Researcher: This site on a bacterial cysteine methyltransferase mixes exposed aromatic and aliphatic side chains with charges of both signs. How does a nanobody cover the greasy parts while satisfying their polar neighbours?

The target is: MSREPSRKIKDKVLNAVNQIPYGNVVTYGMVGDHVGLIARTVGWIMASLNDEEMKKVPWHRVVGAGGTIPAIKYGFRGQVQIDRLIKEGFKQKNNRVIVEDKYYLW

The starting nanobody is: QVQLVESGGGLVQAGGSLRLSCVVSGSIFSTSEMGWYRQAPGKQRELVAAIFKGGDTYYVDSVKGRFTISKDNAKKTVYLQMNSLKPEDTADYFCNLGNRGGGRLNVWGQGTQVTVSS

Here is the predicted structure of the unmutated complex.
Amino acid sequence: MSREPSRKIKDKVLNAVNQIPYGNVVTYGMVGDHVGLIARTVGWIMASLNDEEMKKVPWHRVVGAGGTIPAIKYGFRGQVQIDRLIKEGFKQKNNRVIVEDKYYLW
Amino acid sequence: QVQLVESGGGLVQAGGSLRLSCVVSGSIFSTSEMGWYRQAPGKQRELVAAIFKGGDTYYVDSVKGRFTISKDNAKKTVYLQMNSLKPEDTADYFCNLGNRGGGRLNVWGQGTQVTVSS
């Protein structure tokens, strides 16, 4: 059984994420709705990004529902994500970012 | 079981340098992501520098240009070179190992104290 996402599905997710502009975010579920995947699969794909893929797309602009940062549980990526979002103008409350009207729609 | 042992902390005057080391026991070092965090008294632990499994690095703004994270796969060691130290760098420094994929780990060392006197 496949343990890695197919390149085709991964590319759909990466292409969608690459369109999110500075100062906006989407949720894992919004990406999933856009590309035809469930949120959990999008989360798995995002967690599987290598260094080159992470340079290619604004992975930090994909958040959990309500501005949560699930990556905070798994090493330093969650803190990097929060730091980058703060630099883009988001405010932090506890371990989440306050999104308000900054959701991107494709 | 994975263990992390930090060393290299100490007392140093402002403007000075220290190199911290974090030795990792275990076979997963090369596939791991490693970070240095610090915690000053009464403050929350904060990320300082990180190295992704492919070797790319990240630094918080307060240490950019002064601190360098690196790793030596043969020695299973992550380093934090700290130059131009300031009193506000005074903290307990911790290394952290994360391993994504099938087995998610979040392992911490016991820390090494850095005190920067003015």

Modeller: All structures and changes in binding here come from computation, not experiment. Numbering runs sequentially along each chain, not by an antibody scheme. The nanobody's Glu33, Tyr37, Leu47, Ala50 and Phe52 surround the target's Phe76, while its CDR2 loop meets the target's Asp51.

Researcher: In CDR2, Phe52 rests against the target's Met54 and Phe76. What does F52W do?

Modeller: It scores level with the start and is not kept. The larger ring also reaches the target's Asp51, but the binder's Gly55 loses its backbone hydrogen bond there, perhaps cancelling the gain.

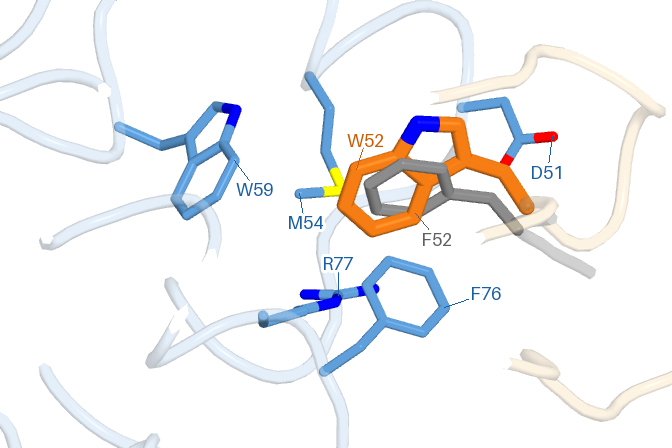
F52W near the target's Asp51, Met54 and Phe76, with the old side chain gray, the new one orange and target residues blue. These views use one predicted model apiece and draw its polar contacts as dashes; some don't hold up in repeat predictions, and the text doesn't count them.

Researcher: Tyr58, also in CDR2, touches the target's Val80 and hydrogen-bonds to its Asp83. What about Y58R?

Modeller: That scores far below the start, with no reliable placement on the target. Arginine could in principle pair with Asp83, but probably cannot replace a flat ring against Val80.

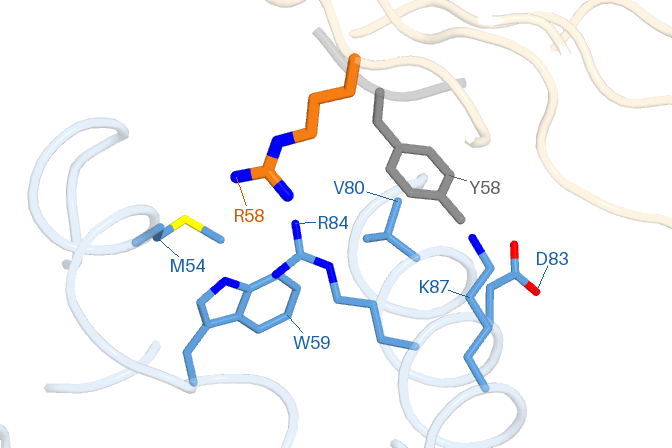
Y58R near the target's Val80, Asp83 and Lys87.

Researcher: Suppose Y58F removes just that hydroxyl, alongside M34L at a CDR1 residue that grazes the target's Phe76?

Modeller: The variant ties with the start, which stays. Leu34 remains peripheral, and Phe58 lies against the target's Val80 and Asp83. The hydroxyl's bond and Gly55's backbone bond both go, suggesting that the ring matters more than its hydroxyl.

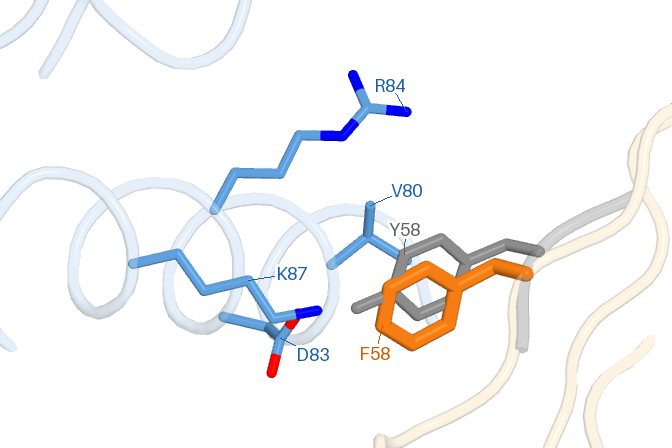
Y58F beside the target's Val80 and Asp83.

Researcher: How do E33W, F52L and R104L fare together? Glu33 in CDR1 touches the target's Phe76 and salt-bridges its Arg77; Phe52 meets its Met54 and Phe76; Arg104 in CDR3 meets its Tyr74.

Modeller: They score far below the start, without a dependable pose. Losing the salt bridge and crowding Phe76 are plausible causes, though no swap is isolated.

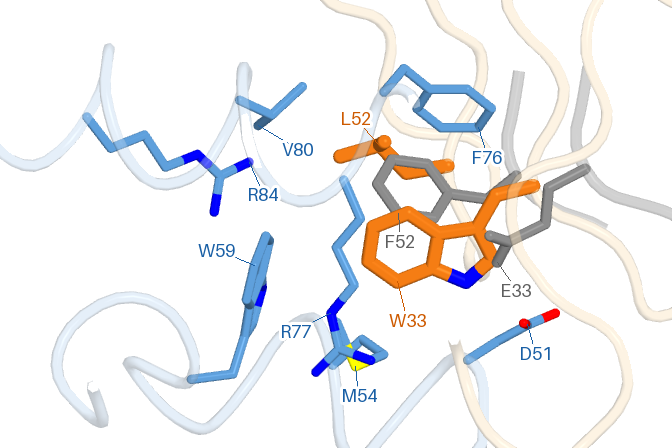
E33W and F52L around the target's Met54, Phe76 and Arg77.

Researcher: And G55R, R104W and N106R? Gly55's backbone bonds to the target's Asp51, Arg104 leans on its Tyr74, and Asn106 skims its Lys73 and Gly75.

Modeller: This variant scores far below the start, and its position is uncertain. The CDR2 turn may need glycine's flexibility, or Arg106 may repel the target's Lys73.

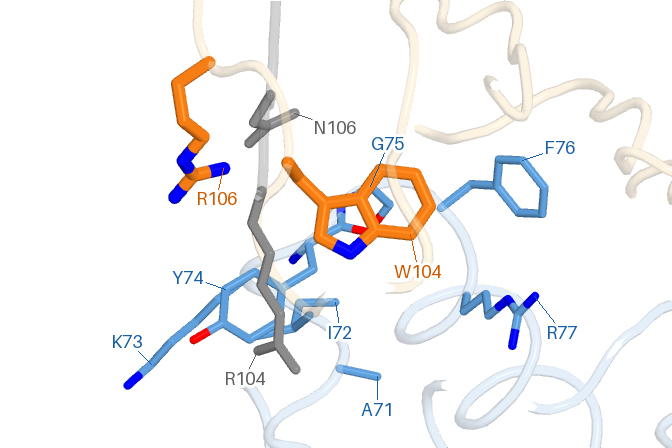
R104W and N106R, overlaid on the earlier pose, near the target's Lys73, Tyr74 and Gly75.

Researcher: Gly35 in CDR1 just brushes the target's Phe76, while Tyr58 engages its Val80 and Asp83. What comes of G35Y with Y58N?

Modeller: The pair scores far below the start, with no trustworthy arrangement. Tyrosine may not fit at 35, and asparagine offers little to cover Val80.

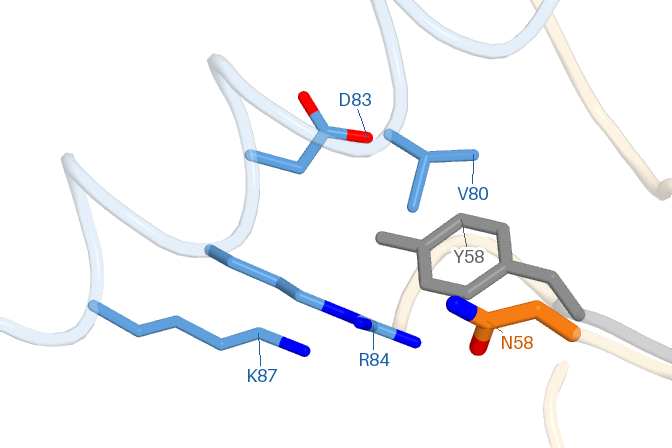
Y58N, overlaid on the earlier pose, near the target's Val80 and Asp83.

Researcher: Asp56 in CDR2 salt-bridges the target's Lys55 and bonds through its backbone to the target's Asp51, close to that like charge. Gly98 in CDR3 has no stable contact. What about D56S with G98T?

Modeller: This scores above the start and becomes the best design so far. Ser56 gives up the salt bridge but keeps the backbone bond and adds a side-chain hydrogen bond to Asp51. Thr98 reaches the target's Gly75. Relieved repulsion, added packing or both could explain it.

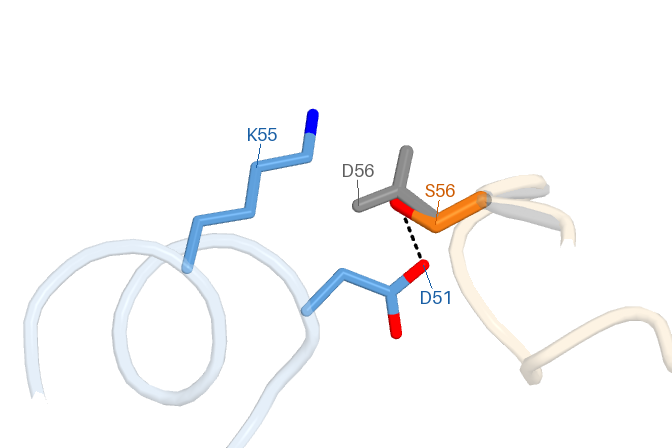
D56S beside the target's Asp51 and Lys55.

Researcher: Gly54 and Ser56 both hydrogen-bond to the target's Asp51. What happens with G54N and S56W?

Modeller: They score below the best design so far. Asn54 bonds to the target's Asp51 and Glu52, and Trp56 lies against its Lys55. However, the bonds from Ser56 and Gly55 vanish, and the binder's Glu33 nears Asp51's negative charge. Bulk probably disturbs this turn.

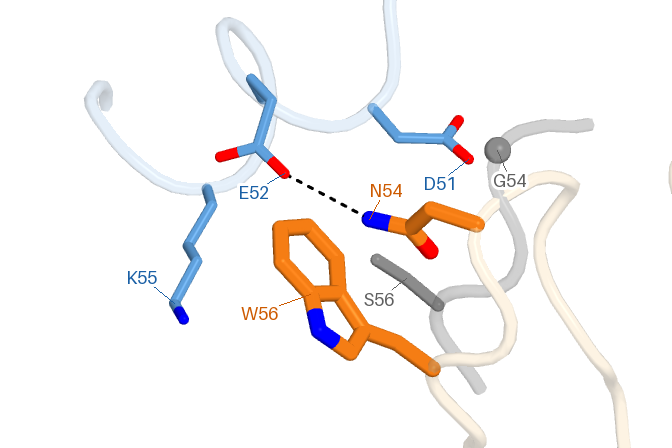
G54N and S56W near the target's Asp51, Glu52 and Lys55.

Researcher: With Ser56 and Thr98 present, Phe52 touches the target's Met54, Phe76 and Arg77. What does F52W do here?

Modeller: It scores above the best design so far and is carried forward. Trp52 spans the target's Asp51, Met54, Phe76 and Val80, while the binder's Asn99, Arg100 and Arg104 gain contacts with the target's Tyr74. Gly55 keeps its bond this time, so the earlier swaps may help accommodate the larger ring.

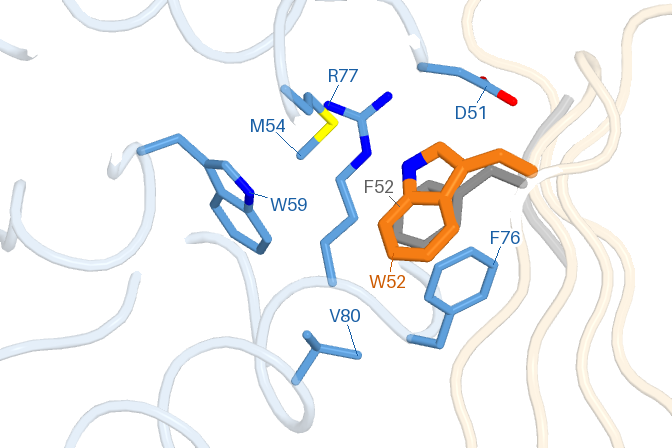
F52W among the target's Asp51, Met54, Phe76 and Val80.

Researcher: Arg104 now rests on the target's Tyr74 and bonds to it through the backbone. How does R104I compare?

Modeller: It scores about the same, so arginine stays. Ile104 still touches Tyr74, although several CDR3 contacts with that residue disappear. Nonpolar contact may suffice at 104.

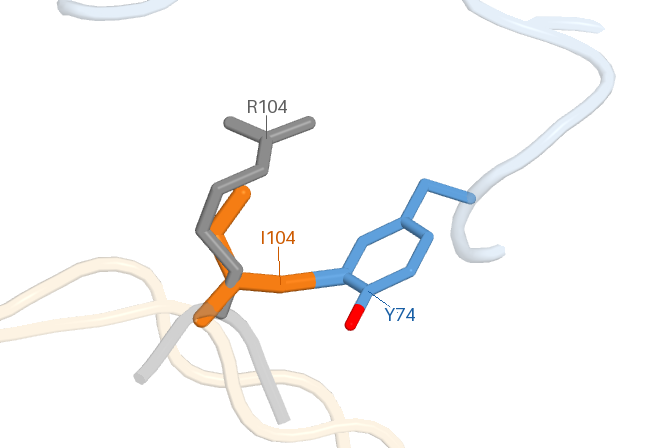
R104I beside the target's Tyr74.

Researcher: Asn99 in CDR3 also makes a backbone bond to the target's Tyr74. And N99L?

Modeller: That scores below the best design so far. Leu99 has no lasting contact, and the binder's Thr98 and Arg100 leave Tyr74. Asparagine may help shape the loop.

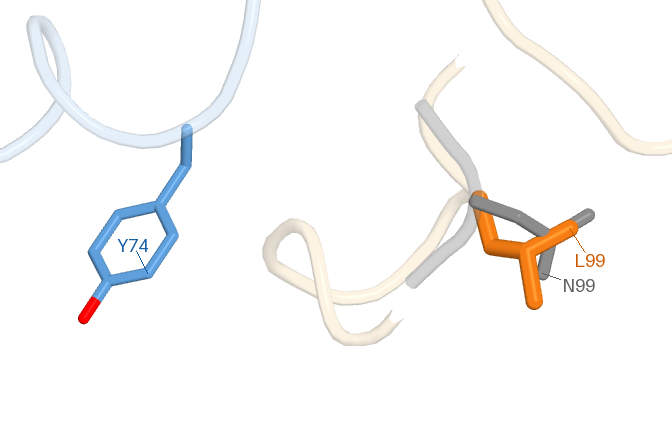
N99L near the target's Tyr74.

Researcher: What about Y58L with R100Q? Tyr58 meets the target's Val80 and Asp83; Arg100 touches its Tyr74 and, despite matching charge, its Arg77.

Modeller: The variant scores far below the best design so far. Leu58 keeps only Val80, Gln100 hardly reaches Tyr74, and CDR3's backbone bonds to Tyr74 go. Both patches seem to loosen, outweighing any relief of repulsion.

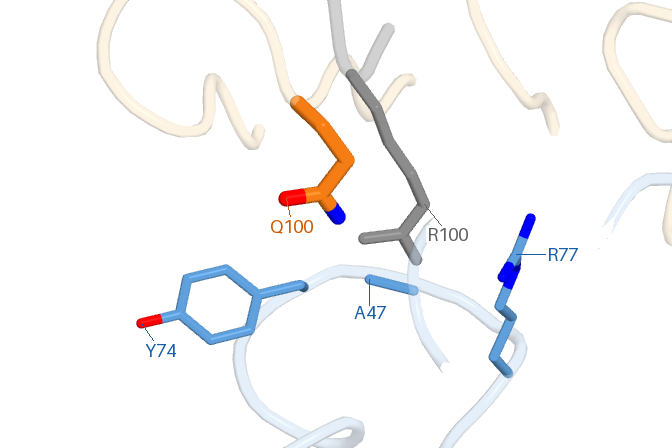
R100Q near the target's Ala47, Tyr74 and Arg77.

Researcher: Consider M34I, Y58F and G102R. Met34 grazes the target's Phe76, Tyr58 engages its Val80 and Asp83, and Gly102 in CDR3 makes no consistent contact.

Modeller: Together they score above the best design so far, and all are kept. Phe58 covers Val80 and Asp83, Ile34 stays marginal, Arg102 finds no steady partner, and Arg100 stops touching the target's Arg77. These contacts don't clearly explain the gain or single out a swap.

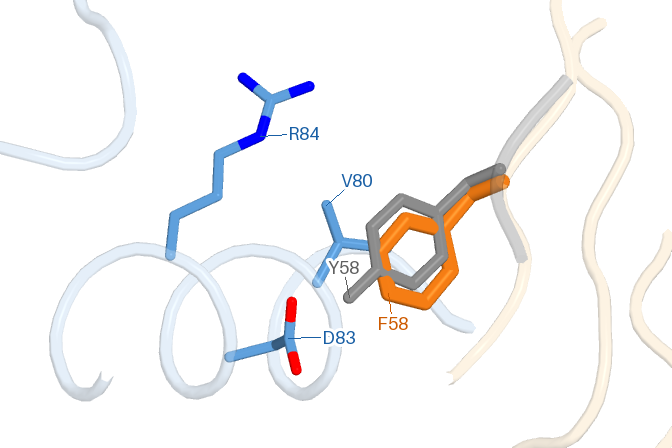
Y58F against the target's Val80 and Asp83.

Researcher: How about E33Q, F58Y and T98D? Glu33 meets the target's Phe76 and Arg77, Phe58 its Val80 and Asp83, and Thr98 its Tyr74 and Gly75.

Modeller: That scores far below the best design so far, with no convincing pose. Tyrosine worked at 58 before, so suspicion falls on the lost salt bridge or the new charge at 98.

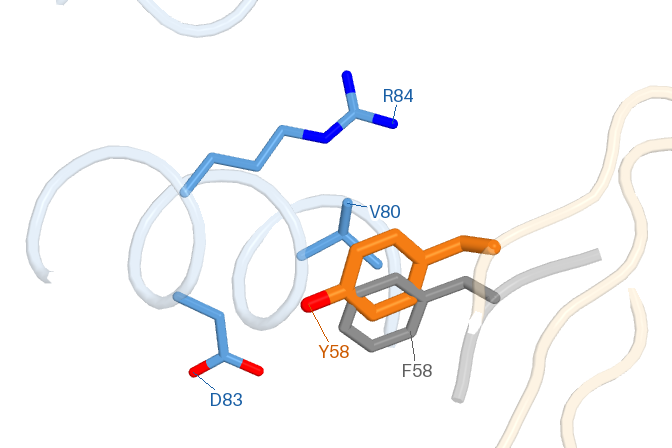
F58Y near the target's Val80 and Asp83.

Researcher: Gly35 still only skims the target's Phe76. What does G35S do alone?

Modeller: It scores below the best design so far. Ser35 contacts Phe76 and the binder's Trp52 gains the target's Arg77, but Thr98 loses the target's Tyr74 and Gly75. Even a small side chain here seems to displace neighbouring contacts.

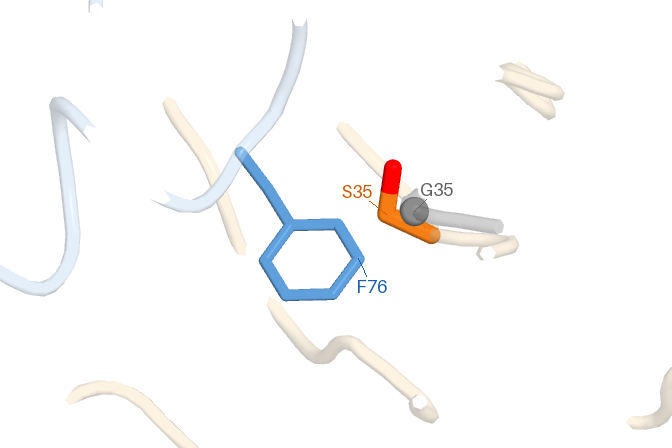
G35S beside the target's Phe76.

Researcher: Ser56 hydrogen-bonds to the target's Asp51 and Lys55, and Phe58 covers its Val80 and Asp83. What follows from S56L with F58K?

Modeller: The pair scores far below the best design so far and cannot be placed reliably. Leucine's side chain cannot hydrogen-bond and lysine lacks a ring; either could be responsible.

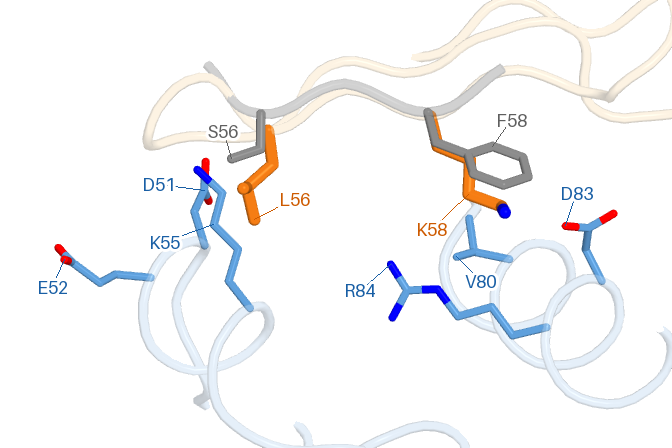
S56L and F58K, overlaid on the earlier pose, near the target's Asp51, Lys55, Val80 and Asp83.

Researcher: And A50G, F58M and R104S? Ala50 in CDR2 touches the target's Phe76, Phe58 its Val80 and Asp83, and Arg104 its Tyr74.

Modeller: This scores far below the best design so far. Gly50 and Ser104 scarcely reach their partners, Met58 trades Asp83 for Phe76, and the binder's Trp52 loses the target's Asp51 and Val80. Thinner packing is the likely cause.

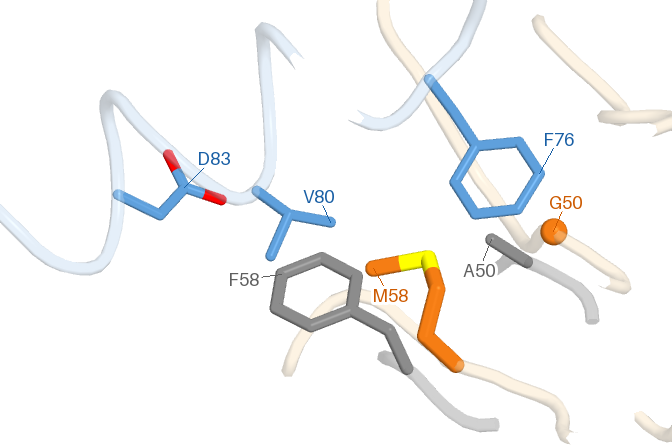
A50G and F58M near the target's Phe76, Val80 and Asp83.

Researcher: Which design comes out best overall?

Modeller: The one carrying M34I, F52W, D56S, Y58F, G98T and G102R. It scores far above the start, with a confidently predicted interface.

Its sequence is: QVQLVESGGGLVQAGGSLRLSCVVSGSIFSTSEIGWYRQAPGKQRELVAAIWKGGSTFYVDSVKGRFTISKDNAKKTVYLQMNSLKPEDTADYFCNLTNRGRGRLNVWGQGTQVTVSS

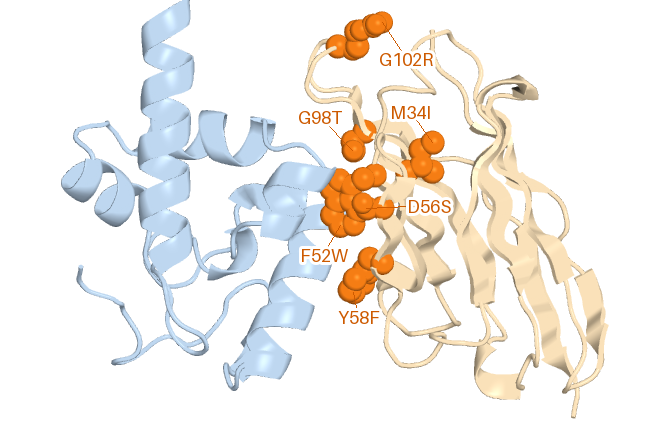
The final complex, with the target pale blue, the binder pale orange and side chains differing from the start as orange spheres.

Researcher: What does this target want from a binder?

Modeller: The predictions favor enclosing the target's Phe76 with the binder's Tyr37, Leu47, Ala50 and Trp52, with Glu33 pairing with the target's Arg77. Tryptophan at 52 helps only after the swaps at 56 and 98. Binder position 58 prefers an aromatic ring over the target's Val80, its hydroxyl optional. The target's Asp51 suits a compact turn of Gly54, Gly55 and Ser56. Its Tyr74 and Gly75 are covered by the binder's Thr98, Arg100 and a sizeable side chain at 104, apparently supported by Asn99.

The predictions disfavor a side chain at 35, arginine at 58 and leucine at 99. Bulk in the CDR2 turn, other nonaromatic residues at 58 and loss of Glu33's charge also look unfavorable, though that evidence comes only from combined swaps.